Editing a nanobody against a protein adenylyltransferase

The target, a protein adenylyltransferase: MEDMNKIIKILEEHMEELKKKYHVKELRLFGSFVRGEQRKKSDVDVLVEFEQPIGFFKFLELEEYLSKLLGIRVDLVSKKALKPRIGKHILKEAVRI

The starting nanobody: QVQLVESGGGLVQAGGSLRLSCAASGRTDDIRGMGWFRQAPGKEREFVAAIKWRIGIPYYADSVKGRFTISRDNAKNTVYLQMNSLKPEDTAVYYCAAVEMTLNDGKVYTTYYWGQGTQVTVSS

Computed backbone of the complex, before any changes:
Amino acid sequence: MEDMNKIIKILEEHMEELKKKYHVKELRLFGSFVRGEQRKKSDVDVLVEFEQPIGFFKFLELEEYLSKLLGIRVDLVSKKALKPRIGKHILKEAVRI
Amino acid sequence: QVQLVESGGGLVQAGGSLRLSCAASGRTDDIRGMGWFRQAPGKEREFVAAIKWRIGIPYYADSVKGRFTISRDNAKNTVYLQMNSLKPEDTAVYYCAAVEMTLNDGKVYTTYYWGQGTQVTVSS
């Protein structure tokens, strides 16, 4: 709870930059942090939706930027890359920022 | 360190198929993704496909979407590229790549590893 709230606050504070620089439309958290199952070395799973395509290298740059911003390794997943069946499970638990 | 070894390249006629493999060895605990890039003579190295290691979500360049399929075997630390409906313009050296991300004293470090490449030649 406290860890997730801290992550949400940091991401909210930087959302305008994320929208401008990386064309982010929306971020959501999912995975172990959302379920309260995280370990001290757990990655933070972040689902991203973009306003427009940004290319794979820029996508990796965003992942690194988010990891540095949070001080936690971010595992970034594009919503557009999800298959419908697997994506349904992720979207069911995801928490919007 | 991480070592990457590609295999499966060769000569094939247009419309044919090949399957590339890339095995990672060494200190693989922090690998976050693996993928494939290619470089044709006189051209820049370009992204082909990648897969997120833990969740297995694939990503493709537009030029190969629908024809190529990336997959992984976590137990073997191996990534595969199934290449179908090959065209002469797919001719290139294909490089396996891996991305490592570590966290040390609150700092994030990203390292990229590259294989030596495997030649794919598609004849008309």

Residues are numbered sequentially along each chain, without an antibody numbering scheme. All structures and binding outcomes here were predicted by computation, and none was measured.

The target's site combined an acidic group (Asp43, Asp45, Glu63 and Asp75) with the nearby basic Arg73. Hydrophobic surface came from helical Phe56, Phe57, Phe59 and Leu60, and from Phe30, Val77 and Ala81. The binder met the acids with Arg32 in CDR1 and with Lys52 and Arg54 in CDR2. Its framework rested against target Phe56 and Phe57, while CDR3 lay along the helix carrying Glu64, Ser67 and Lys68.

1. Changing arginine 32 to tryptophan and threonine 110 to asparagine was predicted to make the binder far less potent than the start, which remained the working design. Binder Arg32 had formed salt bridges with target Asp43 and Asp75, and Thr110 in CDR3 had touched target Glu64. Tryptophan cannot supply that charge, but the variant could not be placed reliably, so its new contacts were unknown.

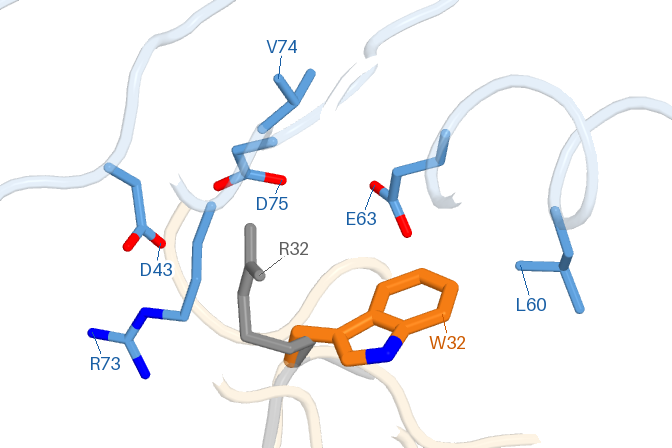
Arginine 32 to tryptophan, overlaid on the earlier pose, with the old side chain gray, the new one orange and target residues, including Asp43, Arg73 and Asp75, blue. Dashes in these pictures mark polar contacts in a single prediction; some don't hold up in repeat predictions, and the text doesn't count them.

2. This variant combined aspartate 30 to tyrosine, lysine 52 to arginine and arginine 54 to methionine. Predicted binding was greatly diminished, and the edits were dropped. Binder Asp30 had paired with target Arg73, Lys52 with target Glu63 and Asp75, and Arg54 with target Asp45 and Asp75. No dependable complex emerged, perhaps because too much charge pairing was removed at once.

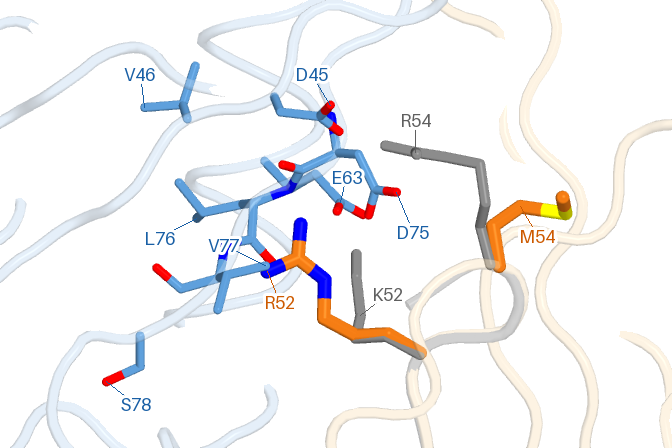
Lysine 52 to arginine and arginine 54 to methionine, overlaid on the earlier pose near target Asp45, Glu63 and Asp75.

3. Introducing arginine 54 to tryptophan and threonine 102 to isoleucine sharply decreased computed affinity, and neither was kept. Binder Trp54 made no lasting contact in place of the salt bridges, and Ile102 lost threonine's faint touch on target Arg73. The missing charge was the likelier cost, which new packing of binder Leu103 against target Gly71 and Ile72 apparently could not offset.

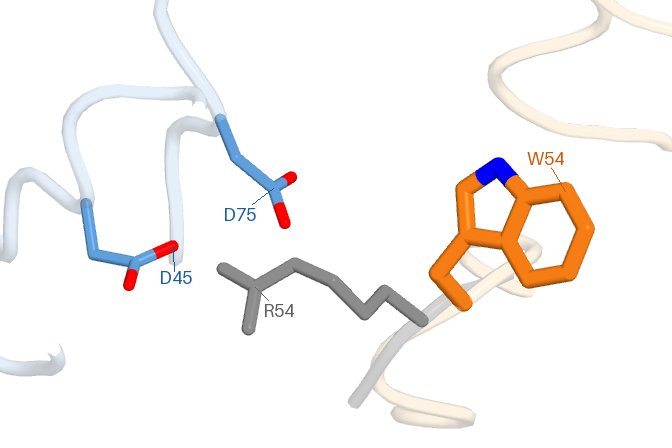
Arginine 54 to tryptophan, beside target Asp45 and Asp75.

4. Isoleucine 55 to serine, proline 58 to isoleucine and glycine 106 to tyrosine rendered the binder far less potent in the model, so the working design stood. Binder Ile55 had covered target Phe30 and Val77, whereas Pro58 and Gly106 only grazed the surface. Small, polar serine probably suited that greasy patch poorly, though the variant's placement was too uncertain to tell.

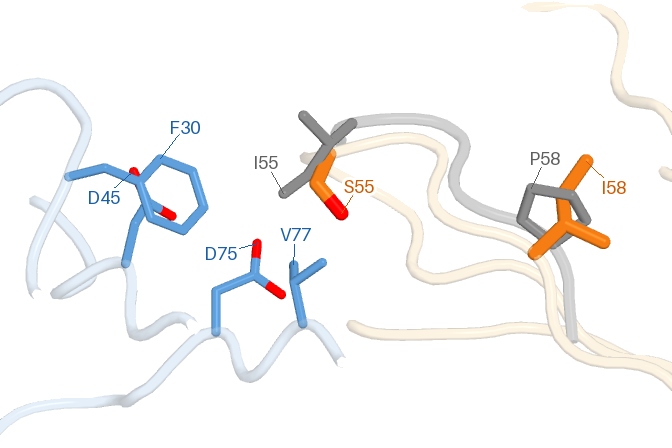
Isoleucine 55 to serine and proline 58 to isoleucine, overlaid on the earlier pose with target Phe30 and Val77.

5. With isoleucine 57 to valine, proline 58 to glutamate and valine 108 to isoleucine, binding was expected to be better, and this became the working design. In CDR2, Val57 kept target Val77 and Ala81 but lost Leu82, while Glu58 gained a salt bridge to target Lys83. In CDR3, the larger Ile108 reached target Arg73 as well as Ser67 and Lys68. Either the new charge pair or the added packing could have helped.

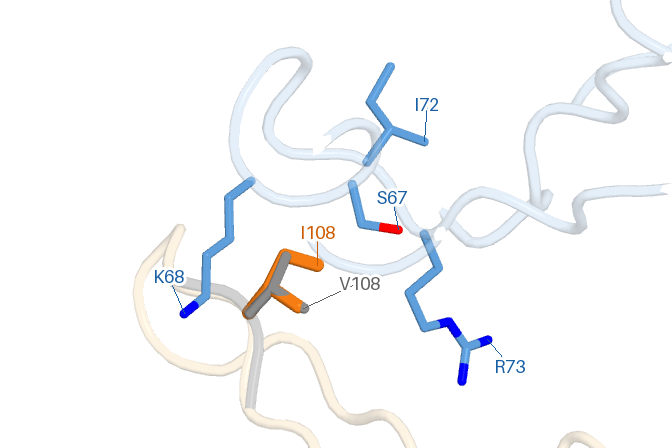
Valine 108 to isoleucine, beside target Ser67, Lys68 and Arg73.

6. The variant with glutamate 58 to proline and tyrosine 112 to methionine showed much weaker predicted engagement and was set aside. Restoring proline removed the charge that had paired with target Lys83, and Tyr112 in CDR3 had leaned on target Leu60. Losing the salt bridge was a plausible cause, but there was no trustworthy structure to support it.

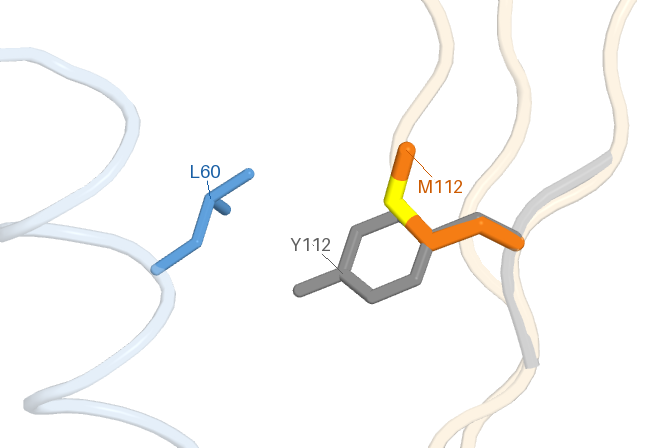
Tyrosine 112 to methionine, overlaid on the earlier pose near target Leu60.

7. Changing arginine 54, isoleucine 55 and methionine 101 each to tyrosine was predicted to leave the binder far less potent than the working design, which was retained. Binder Tyr54 touched target Lys41 instead of pairing with the aspartates, and Tyr101 lost methionine's contacts with target Ser67 and Arg73. New hydrogen bonds, from Tyr55 to target Asp45 and from Tyr101 to target Glu63, seemed a poor exchange.

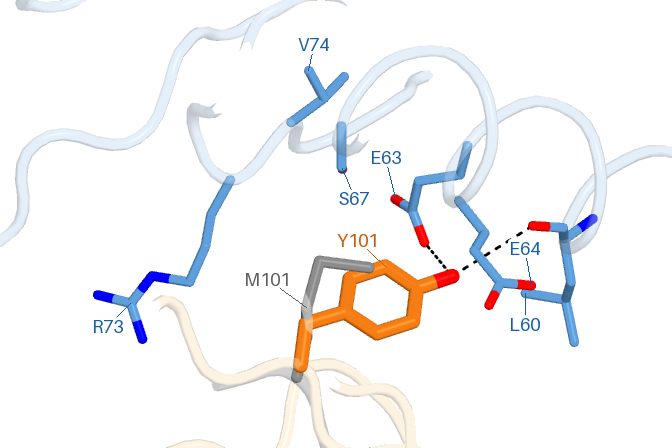
Methionine 101 to tyrosine, beside target Glu63, Ser67 and Arg73.

8. Here isoleucine 55 to leucine and threonine 111 to lysine were examined. Modelled binding was enhanced, and both entered the working design. Binder Leu55 lay against target Phe30 just as isoleucine had, and position 111 in CDR3 had no stable contact before or after. The contacts did not explain the gain.

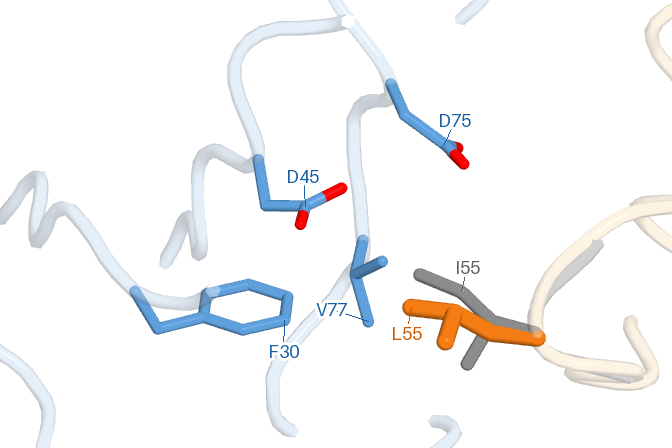
Isoleucine 55 to leucine, beside target Phe30 and Val77.

9. Introducing glutamate 58 to isoleucine, tyrosine 59 to tryptophan and tyrosine 112 to isoleucine greatly decreased predicted affinity, and the variant was discarded. The salt bridge to target Lys83 disappeared. Binder Trp59 stayed against target Phe56 and Phe59 but lost Ala81 and the hydrogen bond to the Ser78 backbone, while Ile112 merely brushed target Phe57. This suggested that aromatic packing alone could not replace the polar contacts at this end of CDR2.

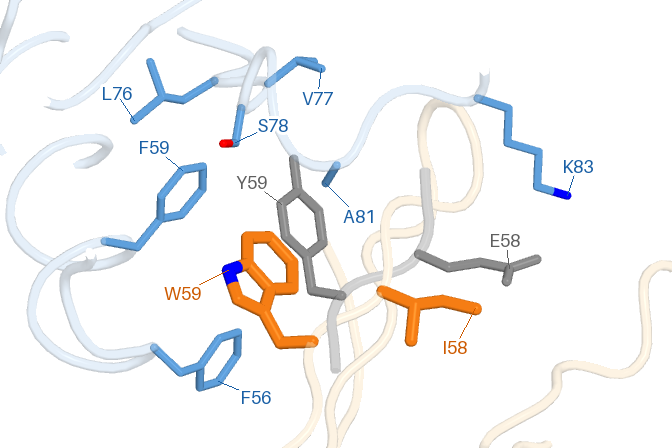
Tyrosine 59 to tryptophan and glutamate 58 to isoleucine, with target Phe56, Phe59, Ser78 and Lys83.

10. Arginine 54 to asparagine, methionine 101 to leucine and threonine 110 to asparagine rendered the binder less potent in the prediction, and were not adopted. Binder Asn54 hydrogen-bonded to target Asp45 and Asp75, possibly recovering part of what the salt bridges had provided. Binder Leu101 lost target Ser67 and its backbone hydrogen bond to Arg73, and binder Ile108 lost target Lys68 and Arg73. Binder Asn110 stayed on target Glu64 and added a hydrogen bond to the Leu60 backbone.

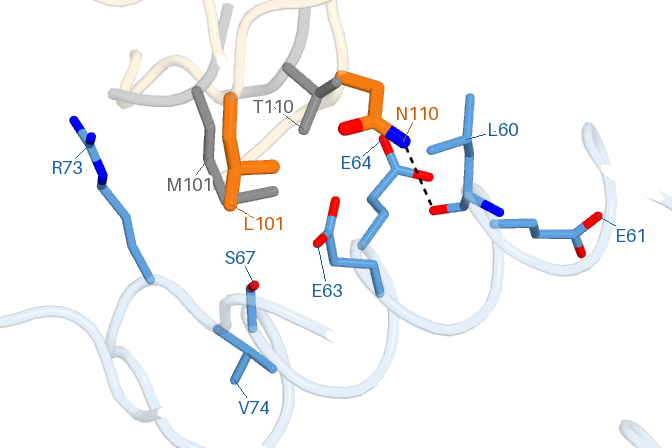
Methionine 101 to leucine and threonine 110 to asparagine, with target Leu60, Glu64, Ser67 and Arg73.

11. With arginine 54 to serine, leucine 55 to phenylalanine and tyrosine 112 to leucine, binding was expected to be far poorer, so nothing was carried forward. Packing actually spread: binder Phe55 touched target Phe30 and Asp45, and binder Leu112 and Trp114 reached target Phe57. Binder Ser54, however, offered only a hydrogen bond to target Asp75, and the lost salt bridges may have outweighed those additions.

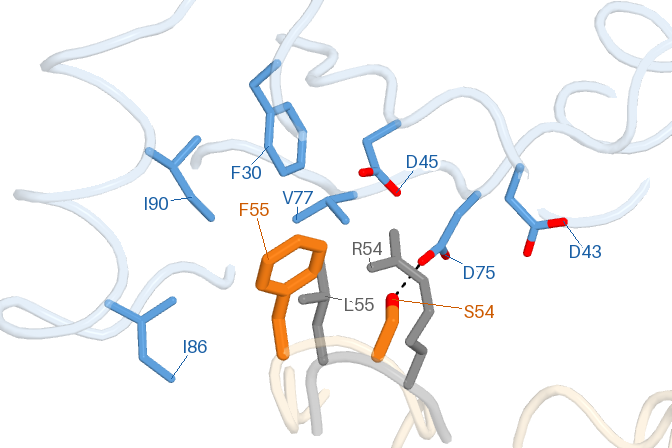
Leucine 55 to phenylalanine and arginine 54 to serine, with target Phe30, Asp45 and Asp75.

12. In the variant with arginine 54 to glycine and tyrosine 112 to valine, computed engagement faded sharply, leaving the working design unchanged. Binder Val112 met target Phe57, but Gly54 scarcely reached target Asp75. The binder shifted, and its Asp30 and Arg32 lost their salt bridges to target Arg73 and Asp43, with Arg32 turning to target Glu64. Binder Arg54 may therefore have helped hold the overall orientation.

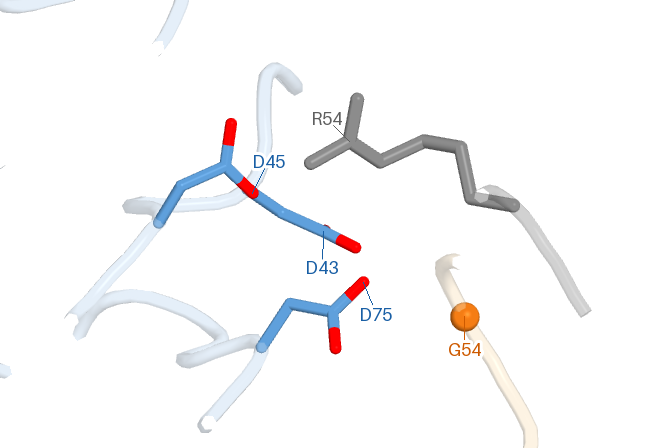
Arginine 54 to glycine, beside target Asp43, Asp45 and Asp75.

13. Changing arginine 54 to histidine and tyrosine 59 to arginine was predicted to make the binder far less potent, and both edits were dropped. Histidine, shorter and usually neutral, touched target Asp45 and Asp75 without forming salt bridges. Binder Arg59 kept target Phe56 but hydrogen-bonded to the backbone of target Ile54 instead of Ser78. The unedited binder Lys52 also lost target Asp75 and Leu76, suggesting a wider disturbance of CDR2.

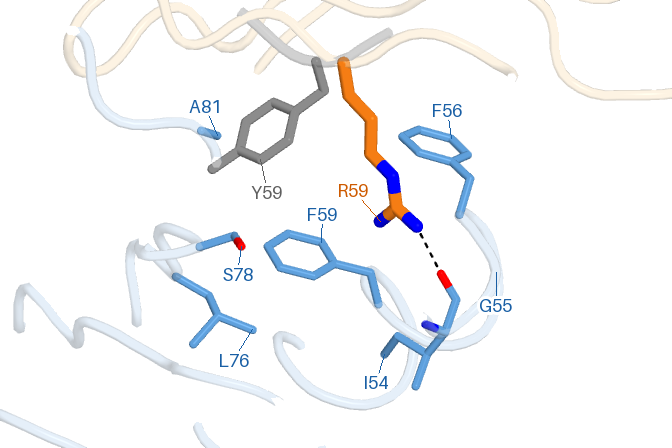
Tyrosine 59 to arginine, beside target Ile54, Phe56, Phe59 and Ser78.

14. This variant carried arginine 32 to tyrosine, leucine 55 to glutamine and leucine 103 to valine. Predicted binding was greatly diminished, and the working design stayed. Binder Arg32 had paired with target Asp43, Leu55 had covered target Phe30, and Leu103 had only skimmed the surface. The new complex could not be modelled with confidence, but a polar residue facing Phe30 was again a possible cause.

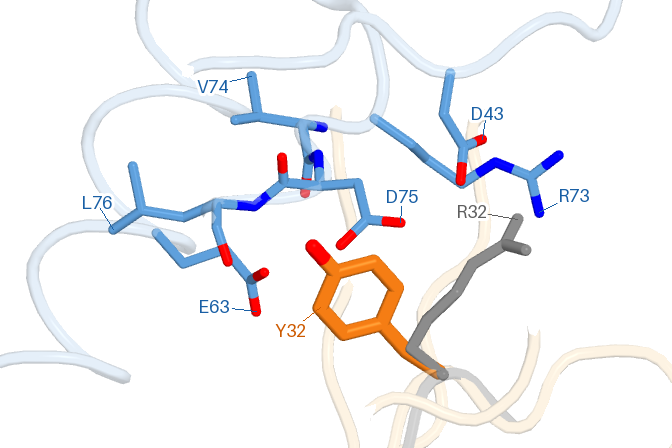
Arginine 32 to tyrosine, overlaid on the earlier pose near target Asp43, Arg73 and Asp75.

15. Introducing arginine 32 to methionine, glycine 33 to threonine and tyrosine 112 to methionine increased predicted affinity, and all three joined the working design. Binder Met32 gave up the salt bridge to target Asp43 and settled against Arg73 and Asp75, perhaps relieving repulsion between the two arginines. Binder Thr33 lightly touched target Phe56, binder Met112 and Trp114 met target Phe57, and binder Val99 reached target Leu60. No edit could be credited alone, and Met112 had also appeared in variant 6, with the opposite outcome.

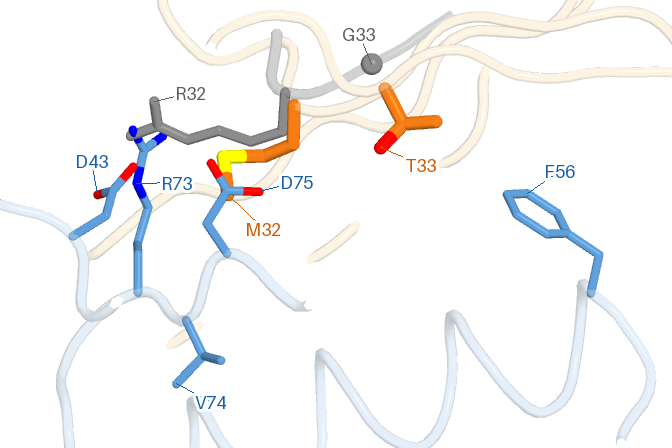
Arginine 32 to methionine and glycine 33 to threonine, with target Asp43, Phe56, Arg73 and Asp75.

16. Arginine 54 to methionine, valine 57 to serine and leucine 103 to tyrosine rendered the binder far less potent in the model, and were rejected. Binder Leu103 had been marginal, but the other edits removed the charge facing target Asp45 and Asp75 and the hydrophobic side chain on target Val77 and Ala81. Either loss could have mattered, though no reliable arrangement was found.

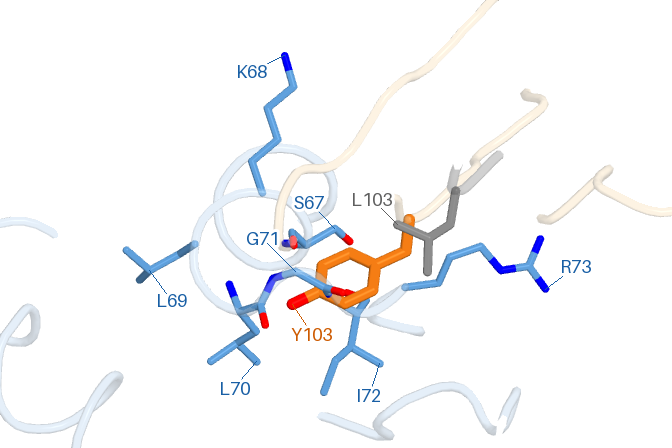
Leucine 103 to tyrosine, overlaid on the earlier pose near target Gly71, Ile72 and Arg73.

The best design was variant 15, predicted to bind far better than the start. It accumulated Met32, Thr33, Leu55, Val57, Glu58, Ile108, Lys111 and Met112.

Its sequence: QVQLVESGGGLVQAGGSLRLSCAASGRTDDIMTMGWFRQAPGKEREFVAAIKWRLGVEYYADSVKGRFTISRDNAKNTVYLQMNSLKPEDTAVYYCAAVEMTLNDGKIYTKMYWGQGTQVTVSS

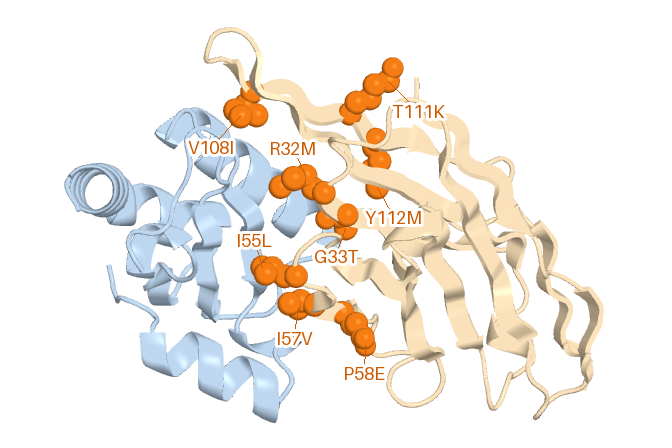
The final complex, with the target pale blue, the binder pale orange and side chains that differ from the start as orange spheres.

For this target, the predictions favored a charged CDR2: Lys52 facing target Glu63 and Asp75, Arg54 facing target Asp45 and Asp75, and Glu58 facing target Lys83. Around these they favored aliphatic side chains at binder positions 55 and 57, and Tyr59 for its combined aromatic packing and hydrogen bond to the target backbone. Target Arg73 was best met by the binder's acidic Asp30 and uncharged Met32, Met101 and Ile108, while binder Phe37, Phe47, Met112 and Trp114 covered target Phe56 and Phe57.

Above all, the predictions argued against replacing binder Arg54, since every variant lacking it fared worse, even when packing grew elsewhere. They also disfavored small or flexible polar residues at 55 or 57 and the loss of Glu58, Tyr59 or Met101. Because every variant combined several edits, these preferences for individual positions remained inferences.